Nanobody Design on an Arginine-Rich Strand and Loop of a DUF2924 Protein

The target is a DUF2924 domain-containing protein from Alphaproteobacteria, and the binder is a nanobody, a single antibody domain. Every structure and every outcome below was computed, not measured; whether any of these designs binds in reality is unknown.

Target sequence: MRADRDRPITGTRLLREWQGVEQVVTVTADGFEWQGRPYKSLSAIARAITGTRWNGWVFFGLRNHRGRT

Starting nanobody: QVQLQESGGGLVQAGGSLRLSCAASGHTFSRYDMGWFRQAPGKEREFVGAIRWDGGIKSYADSVKDRFTISRDNAKNTVYLEMNNLKPEDTAVYYCAADSSNSLLFIQRGDADYWGQGTQVTVSS

Predicted complex (target, then binder):
């Protein structure tokens, strides 16, 4: 089981710079929005940005990668 | 212990700008995520924005998007909130917060380890 209450508040903007470009994600009621397109997970967005697999929560700073949570 | 002291608040006309500062005393400022909150009279405290310990990741509430910018200077142990195009509804006491969990979700939820005393921002029409 996982804690579903650890989701960002709907409407929150998440900003991360990647290779000199600021990436902006908006949290929506049904998931996320990046570059005007809907996504169901932050990991899908992180892969679209970087071309490689990422834990999307770690990529956007919502979880500490070290120490597993 | 970490102590946080906000400054830069005041009275400003609508459309104006203010820059808030939050100075941290104590060690290891560079290990803390930082956030800003605000509370208007009769309202619950509201998340404004947060910035990761290294400055590389930021988040903002919908109500302030494109108008406010959070930044930090780890050499000066200070976090800033630059507020532009201010509106009367931005009137509130603004609080600085610090959190060591390395998750910006904790700051968004108001679960920070340390809090400042607040600085008043009043935006007149």
């Amino acid at each position: 089981m996982r804690a579903d209450r650890d989701r960002p508040i709907t409407g929150t903007r998440l900003l991360r710079e990647w290779q000199g470009v600021e990436q902006v994600v908006t949290v929506t009621a049904d998931g996320f929005e990046w570059q005007g397109r809907p996504y169901k997970s932050l990991s899908a967005i992180a892969r679209a940005i970087t071309g490689t697999r990422w834990n999307g929560w770690v990529f956007f700073g919502l979880r500490n990668h070290r120490g597993r949570t | 212990q970490v102590q946080l002291q906000e400054s830069g608040g005041g009275l400003v006309q609508a459309g104006g700008s203010l820059r808030l500062s939050c100075a941290a005393s104590g060690h290891t400022f560079s290990r803390y995520d930082m956030g800003w909150f605000r509370q208007a009279p009769g309202k619950e405290r509201e998340f404004v924005g947060a910035i990761r310990w290294d400055g590389g990741i930021k988040s903002y509430a919908d109500s302030v998007k494109d108008r406010f910018t959070i930044s930090r200077d780890n050499a000066k142990n200070t976090v800033y909130l630059e507020m532009n195009n201010l509106k009367p509804e931005d009137t509130a006491v603004y609080y600085c917060a610090a959190d060591s969990s390395n998750s910006l979700l904790f700051i968004q939820r108001g679960d920070a380890d340390y809090w400042g005393q607040g600085t008043q921002v009043t935006v007149s029409s």

Residues are numbered sequentially along each chain shown.

The site poses a mixed chemical problem. The target offers a strand, Gly11 to Glu17, whose backbone can pair with a binder. Beside it lie greasy surfaces (Pro8, Trp57, Phe60, Leu62), and scattered among them are arginines (Arg5, Arg13, Arg16, Arg63) and one useful acid, Asp6. A binder must pair with backbone, cover the greasy patches and avoid adding positive charge near the arginines.

In the starting model, the binder's Lys58 and Tyr60 made backbone hydrogen bonds with target Leu15 and Arg13. From CDR3, the third binding loop, Asn102 and Leu104 made backbone hydrogen bonds with Asn64 and Gly61, Leu105 covered Asp6, Pro8, Trp57 and Leu62, and Arg109 formed a salt bridge with Asp6. Less comfortably, the binder's Arg52 sat near target Arg16.

1. Round 1 combined three substitutions: tyrosine in place of Ser59, tyrosine in place of Asn102 and leucine in place of Ser103. Predicted binding was reduced, and the starting design remained the current lead. Ser59 had only brushed Thr12, Arg13 and Leu14, but Asn102 had paired with Asn64, and the Ser103 side chain had hydrogen-bonded to the backbone of Leu62. The model did not place the variant confidently, so its new contacts cannot be read. Added bulk may have been poorly accommodated, though the round cannot say where.

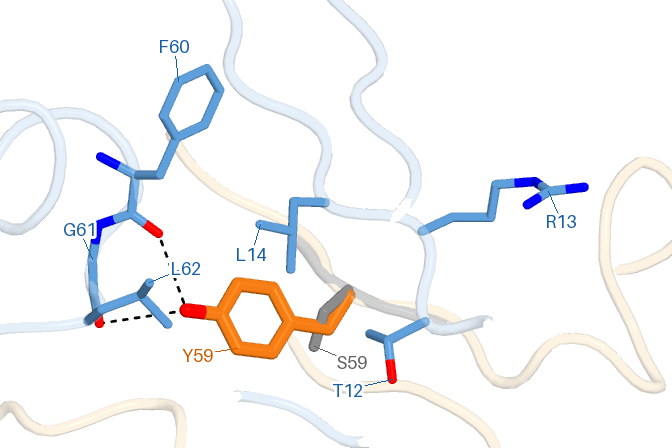
Tyrosine (orange) in place of the binder's Ser59 (gray), near target residues Arg13, Leu14 and Phe60 (blue). Throughout, dashed lines are the polar contacts of just the one model drawn; the text goes by what most predictions agree on, which may be fewer bonds.

2. Round 2 placed tyrosine in place of Asn102, glutamine in place of Ser103 and threonine in place of Leu105. Predicted binding was again reduced, and the lead did not change. Leu105 had covered a greasy patch including Trp57 and Leu62; threonine is smaller and more polar, so lost coverage is a plausible cause. The pose was uncertain, however, and the three effects cannot be separated.

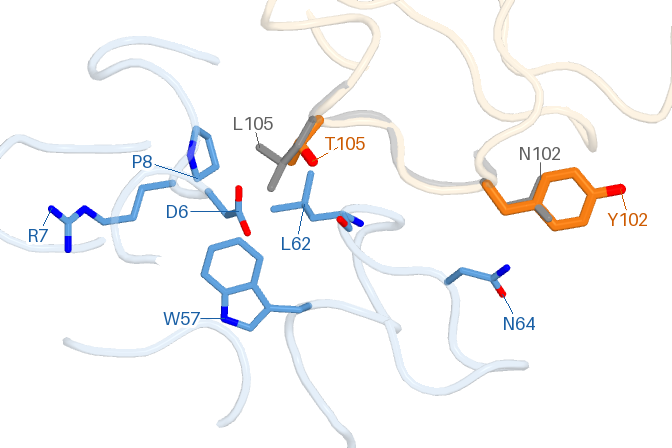
Tyrosine in place of Asn102 and threonine in place of Leu105, laid onto the earlier design's pose near target Asp6, Trp57, Leu62 and Asn64.

3. Round 3 tested aspartate in place of Arg52, in the second binding loop, CDR2. Predicted binding was essentially unchanged, so the lead stayed. The substitution removed a positive charge from beside target Arg16, but Asp52 made only slight contact with His65. Elsewhere, the binder's Asp33 gained a hydrogen bond to His65, and Gly56 and Asn102 gained backbone hydrogen bonds with Glu17 and His65. Why these gains brought no net benefit is not clear from the contacts.

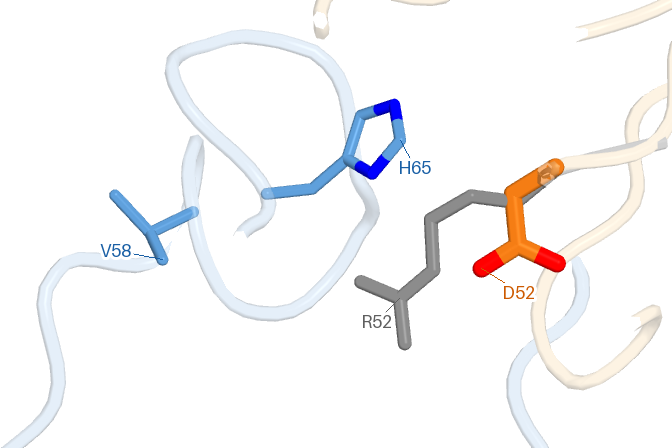
Aspartate in place of the binder's Arg52, with target Val58 and His65.

4. Round 4 joined asparagine in place of Ser59, threonine in place of Ser101 and serine in place of Arg109. Predicted binding was reduced, and the lead was kept. Ser59 and Ser101 had made only light contact, whereas Arg109 had held Asp6 through a salt bridge. Serine carries no charge to replace it, which may explain the loss, but the model gave no dependable pose and the substitutions came together.

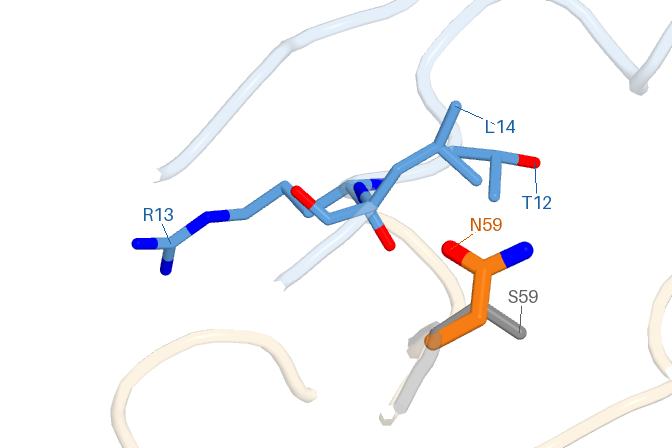
Asparagine in place of the binder's Ser59, laid onto the earlier design's pose near target Thr12, Arg13 and Leu14.

5. Round 5 made one substitution, methionine in place of Ile57. Predicted binding was reduced, leaving the lead as it was. Ile57 had lain against target Arg16 and Phe60. Methionine is also greasy, but longer and more flexible, and may have fitted less well; with no reliable placement, that remains a guess.

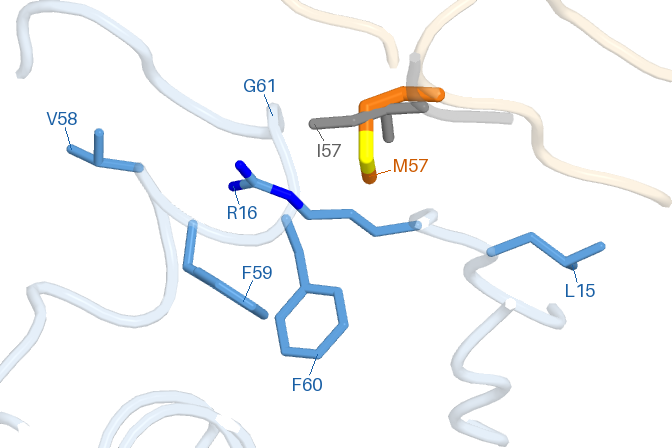
Methionine in place of the binder's Ile57, near target Arg16, Phe59 and Phe60.

6. Round 6 put proline in place of Arg109, alone. Predicted binding was reduced, and the lead held. Here the position was isolated: proline cannot form the salt bridge that Arg109 made with Asp6. Losing that charge pair is the simplest inference, although proline may also have disturbed the loop, and the variant's pose was not confident.

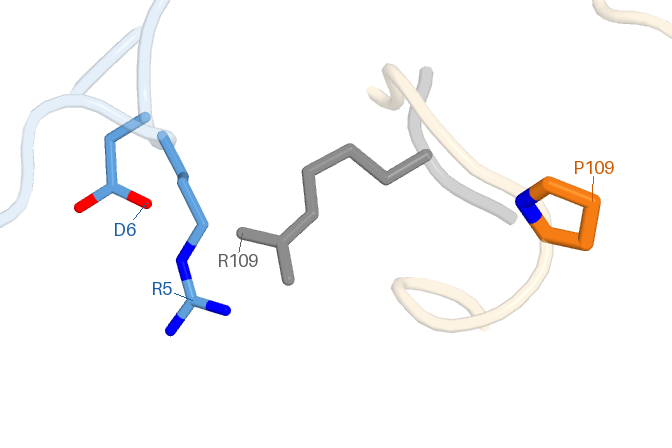
Proline in place of the binder's Arg109, laid onto the earlier design's pose near target Arg5 and Asp6.

7. Round 7 paired leucine in place of Gly56 with isoleucine in place of Gln108. Predicted binding was greatly improved, and this design became the current lead. Gly56 had only grazed the strand; Leu56 made a backbone hydrogen bond with Glu17 and rested its side chain there. At 108, solid contact with Pro8 gave way to light touches on Pro8, Leu14 and Leu62. Unchanged Ser59 also gained a side-chain hydrogen bond to the backbone of Arg13. Firmer engagement of the strand may have helped, but the pair shares the credit.

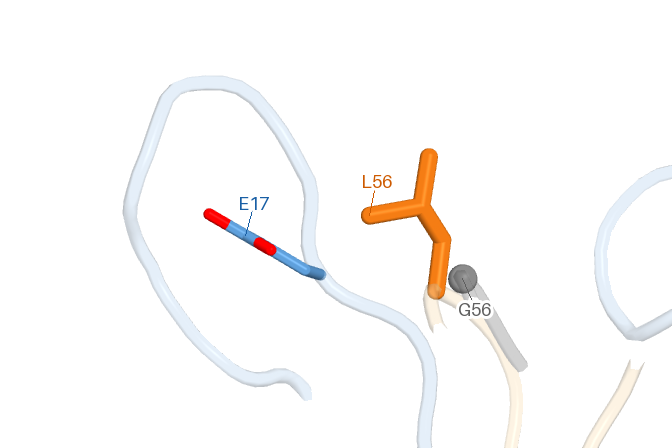
Leucine in place of the binder's Gly56, beside target Glu17.

8. Round 8 introduced arginine in place of Phe106. Predicted binding was improved, and the variant became the new lead. Neither side chain made a steady contact with the target. The one recorded gain was elsewhere, where Ile108 now lay firmly against Pro8. The contacts at 106 therefore do not explain the improvement.

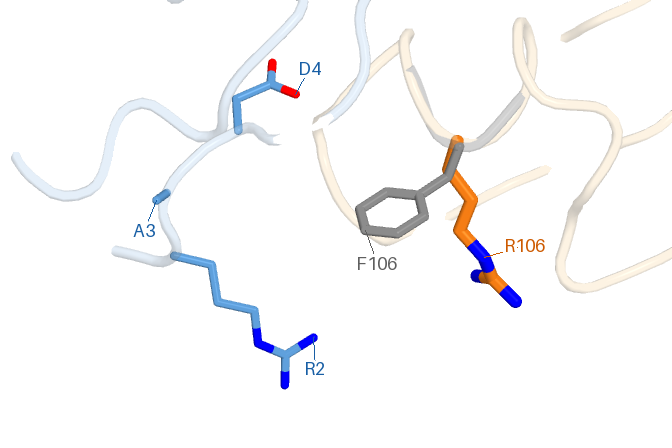
Arginine in place of the binder's Phe106, with target Arg2, Ala3 and Asp4.

9. Round 9 tried glutamine in place of Asn102. Predicted binding was about the same, so the lead was retained. In this lead Asn102 made only light contact with Arg63 and Asn64; Gln102 touched those two, Gly61 and His65, just as lightly. Arg109 gained a side-chain hydrogen bond to the backbone of Arg7. Both residues carry the same amide group, which fits the small effect.

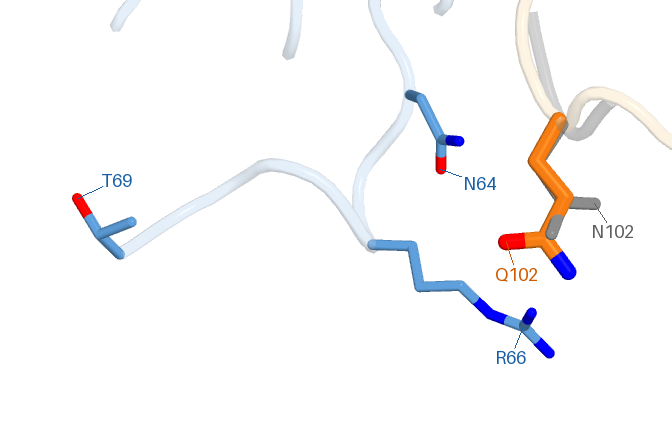
Glutamine in place of the binder's Asn102, near target Asn64, Arg66 and Thr69.

10. Round 10 combined serine in place of Ile57, valine in place of Ser59 and alanine in place of Ser103. Predicted binding was improved, and the triple variant took over as the lead. Ile57 had packed on Arg16, Phe60 and Gly61; Ser57 instead hydrogen-bonded through its side chain to the backbone of Phe60. Ser59 gave up its hydrogen bond to Arg13, while Val59 covered Leu14. Ala103 exchanged a hydrogen bond to Leu62 for contact with Arg63. Asn102 regained its backbone pairing with Asn64, and Leu104 added one with Leu62. Arg52 no longer crowded Arg16, though Ile108 lost its packing on Pro8. A better match of polar and greasy groups is a reasonable inference, but only for the set.

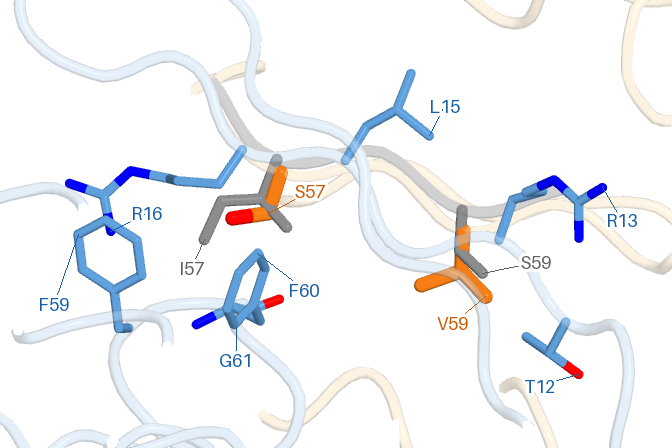
Serine in place of Ile57 and valine in place of Ser59, near target Arg13, Leu15, Phe59 and Phe60.

11. Round 11 put asparagine in place of Ser57 and phenylalanine in place of Leu105. Predicted binding was unchanged to within a small margin, and the lead stayed. Asn57 hydrogen-bonded to the backbone of Phe59 and Phe60, while Phe105 kept its backbone bond with Leu62 and spread over more of the target, including Pro8 and Trp57. Wider contact did not translate into a predicted gain.

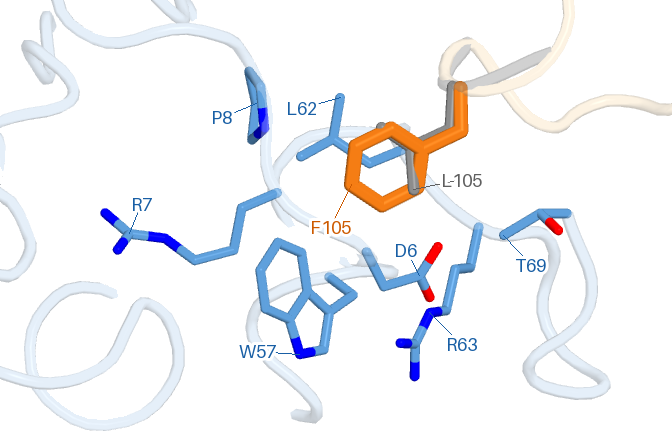
Phenylalanine in place of the binder's Leu105, near target Asp6, Pro8, Trp57 and Leu62.

12. Round 12 brought in aspartate in place of Ser57, histidine in place of Asn102 and lysine in place of Leu105. Predicted binding was reduced, and the lead was not replaced. Lys105 formed a salt bridge with Asp6 but also came close to positively charged Arg63. Asp57 lost the hydrogen bond to Phe60, and His102 lost the backbone pairing with Asn64. Like charges at 105 may have offset the new salt bridge, but the other two changes may have contributed too.

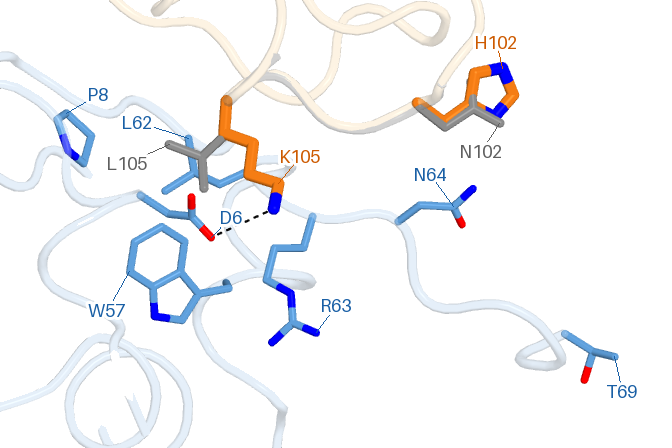
Lysine in place of Leu105 and histidine in place of Asn102, near target Asp6, Leu62, Arg63 and Asn64.

13. Round 13 set threonine in place of Asn102, glycine in place of Leu104 and glycine in place of Arg109. Predicted binding was greatly reduced, so the lead remained. Thr102 kept a backbone hydrogen bond to Asn64, but Gly104 lost both the backbone pairing and the packing of Leu104 on Gly61 and Leu62. Gly109 lost all steady contact, including the salt bridge with Asp6. Glycine has no side chain to cover a surface or carry charge, a likely factor at both positions, though their shares cannot be divided.

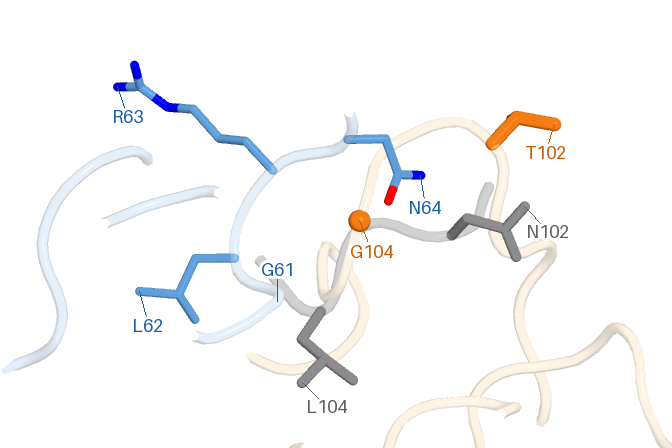
Glycine in place of Leu104 and threonine in place of Asn102, with the old binder laid onto the new pose near target Gly61, Leu62 and Asn64.

14. Round 14 replaced the leucine gained earlier, with lysine in place of Leu56. Predicted binding was about equal, and the lead stood. Lys56 kept the backbone hydrogen bond with Glu17 but not the side-chain packing. Its charge is opposite to that of Glu17, yet no salt bridge appeared. The shared backbone bond may be what matters most here.

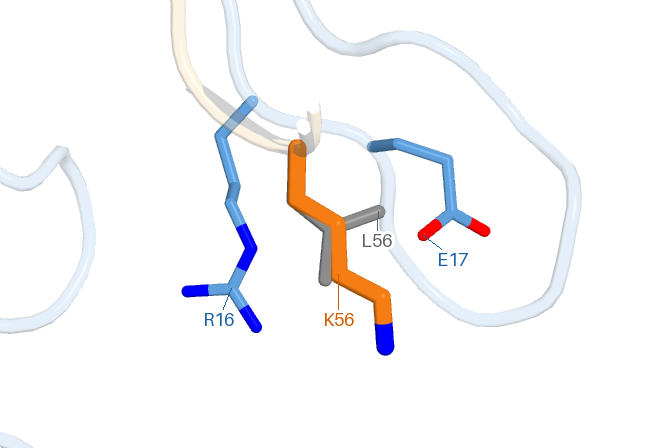
Lysine in place of the binder's Leu56, near target Arg16 and Glu17.

15. Round 15 tested tyrosine in place of Leu104. Predicted binding was greatly reduced, and the lead was unaffected. Leu104 had both paired with and packed on Gly61 and Leu62. No trustworthy pose emerged for Tyr104; its larger, more polar side chain may not suit the place leucine filled.

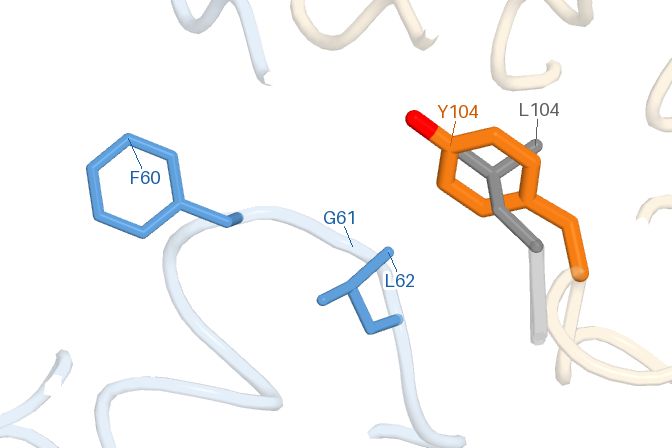
Tyrosine in place of the binder's Leu104, near target Phe60, Gly61 and Leu62.

16. Round 16 examined phenylalanine in place of Leu105 by itself. Predicted binding was essentially level with the lead, which was kept. Phe105 retained the backbone hydrogen bond with Leu62 and reached Arg7, Pro8, Trp57 and Arg63 as well as Asp6. Both side chains are greasy, which may be why the exchange was tolerated.

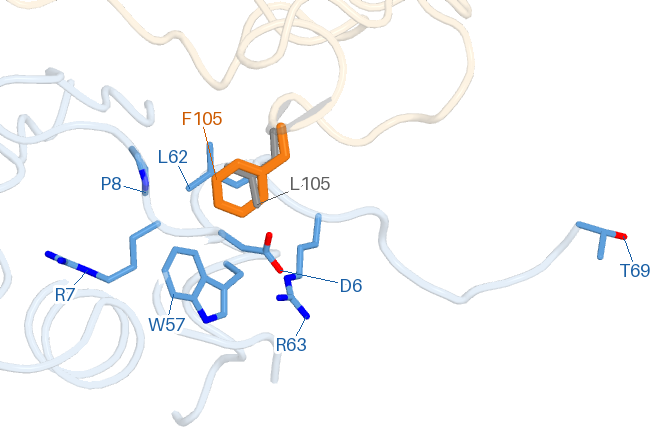
Phenylalanine alone in place of the binder's Leu105, near target Asp6, Pro8, Trp57 and Leu62.

17. Round 17 coupled threonine in place of Val59 with tryptophan in place of Ala103. Predicted binding was greatly reduced, and the lead persisted. Thr59 still rested on Leu14 and Trp103 still lay on Arg63, so the listed contacts do not account for the drop. Tryptophan's much greater size is one possible cause, but the pair was not separated.

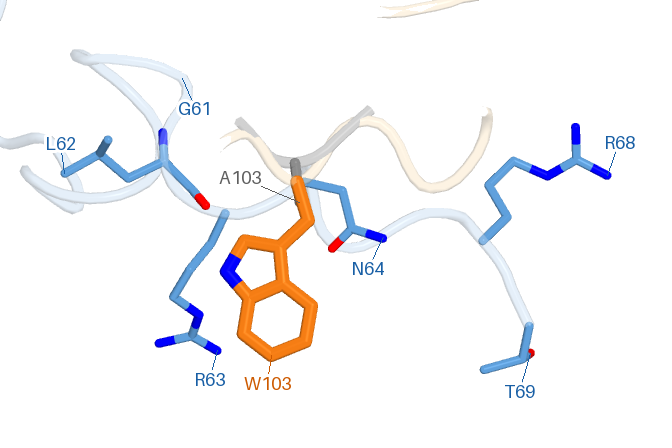
Tryptophan in place of the binder's Ala103, near target Leu62, Arg63 and Asn64.

18. Round 18 placed arginine in place of Leu104. Predicted binding was greatly reduced, and the lead was not displaced. Arg104 formed a salt bridge with Asp6 but sat near Arg63, and the pairing and packing on Gly61 and Leu62 disappeared. Arg109 lost its own salt bridge with Asp6, and Ala103 and Leu105 lost their packing on Arg63 and Asp6. New contacts from Arg52 to Gly61 and from Ala103 to Asn64 did not compensate. A charged side chain appears ill suited to leucine's greasy role.

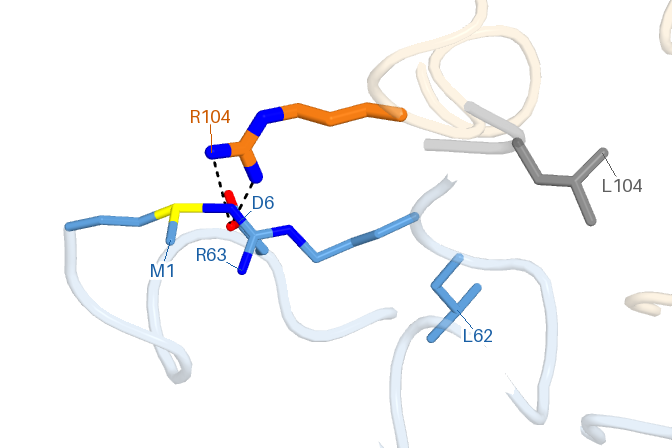
Arginine in place of Leu104, with the old binder laid onto the new pose near target Asp6, Leu62 and Arg63.

The best design overall was the lead set in round 10, with predicted binding greatly improved over the start. It carries Leu56, Ser57, Val59, Ala103, Arg106 and Ile108.

Final nanobody: QVQLQESGGGLVQAGGSLRLSCAASGHTFSRYDMGWFRQAPGKEREFVGAIRWDGLSKVYADSVKDRFTISRDNAKNTVYLEMNNLKPEDTAVYYCAADSSNALLRIIRGDADYWGQGTQVTVSS

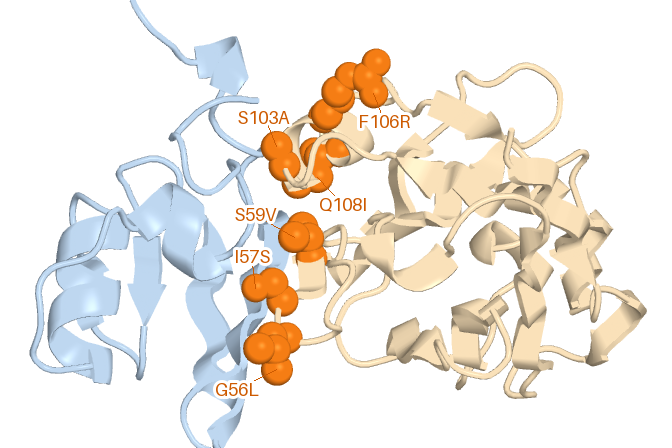
The whole final complex, with the target in pale blue, the binder in pale orange and the side chains that differ from the start as orange spheres.

What does this target want from a binder? The predictions favor a backbone-paired edge along the target strand, carried by binder positions 56, 58 and 60. At 56, leucine and lysine scored alike, so the backbone bond with Glu17 may matter more than the side chain. Positions 58 and 60 were never varied.

The clearest demand is at 104: keep leucine on Gly61 and Leu62. Tyrosine and arginine each failed there alone in the predictions, and glycine did so in a group. At 105, a greasy side chain is favored, with leucine and phenylalanine equivalent; threonine and lysine appeared only in groups that lost. At 109, arginine facing Asp6 is favored. Proline alone reduced predicted binding, as did groups containing serine or glycine.

Other lessons are softer. Serine at 57 can reach the backbone of Phe60, and valine at 59 can cover Leu14, but both arrived together with alanine at 103. Asparagine and glutamine were interchangeable at 102 when tested. Arginine at 106 helped for reasons the contacts do not show. The predictions advise caution with large side chains at 103 and with extra positive charge near Arg63, since even a new salt bridge with Asp6 did not rescue the designs that tried it.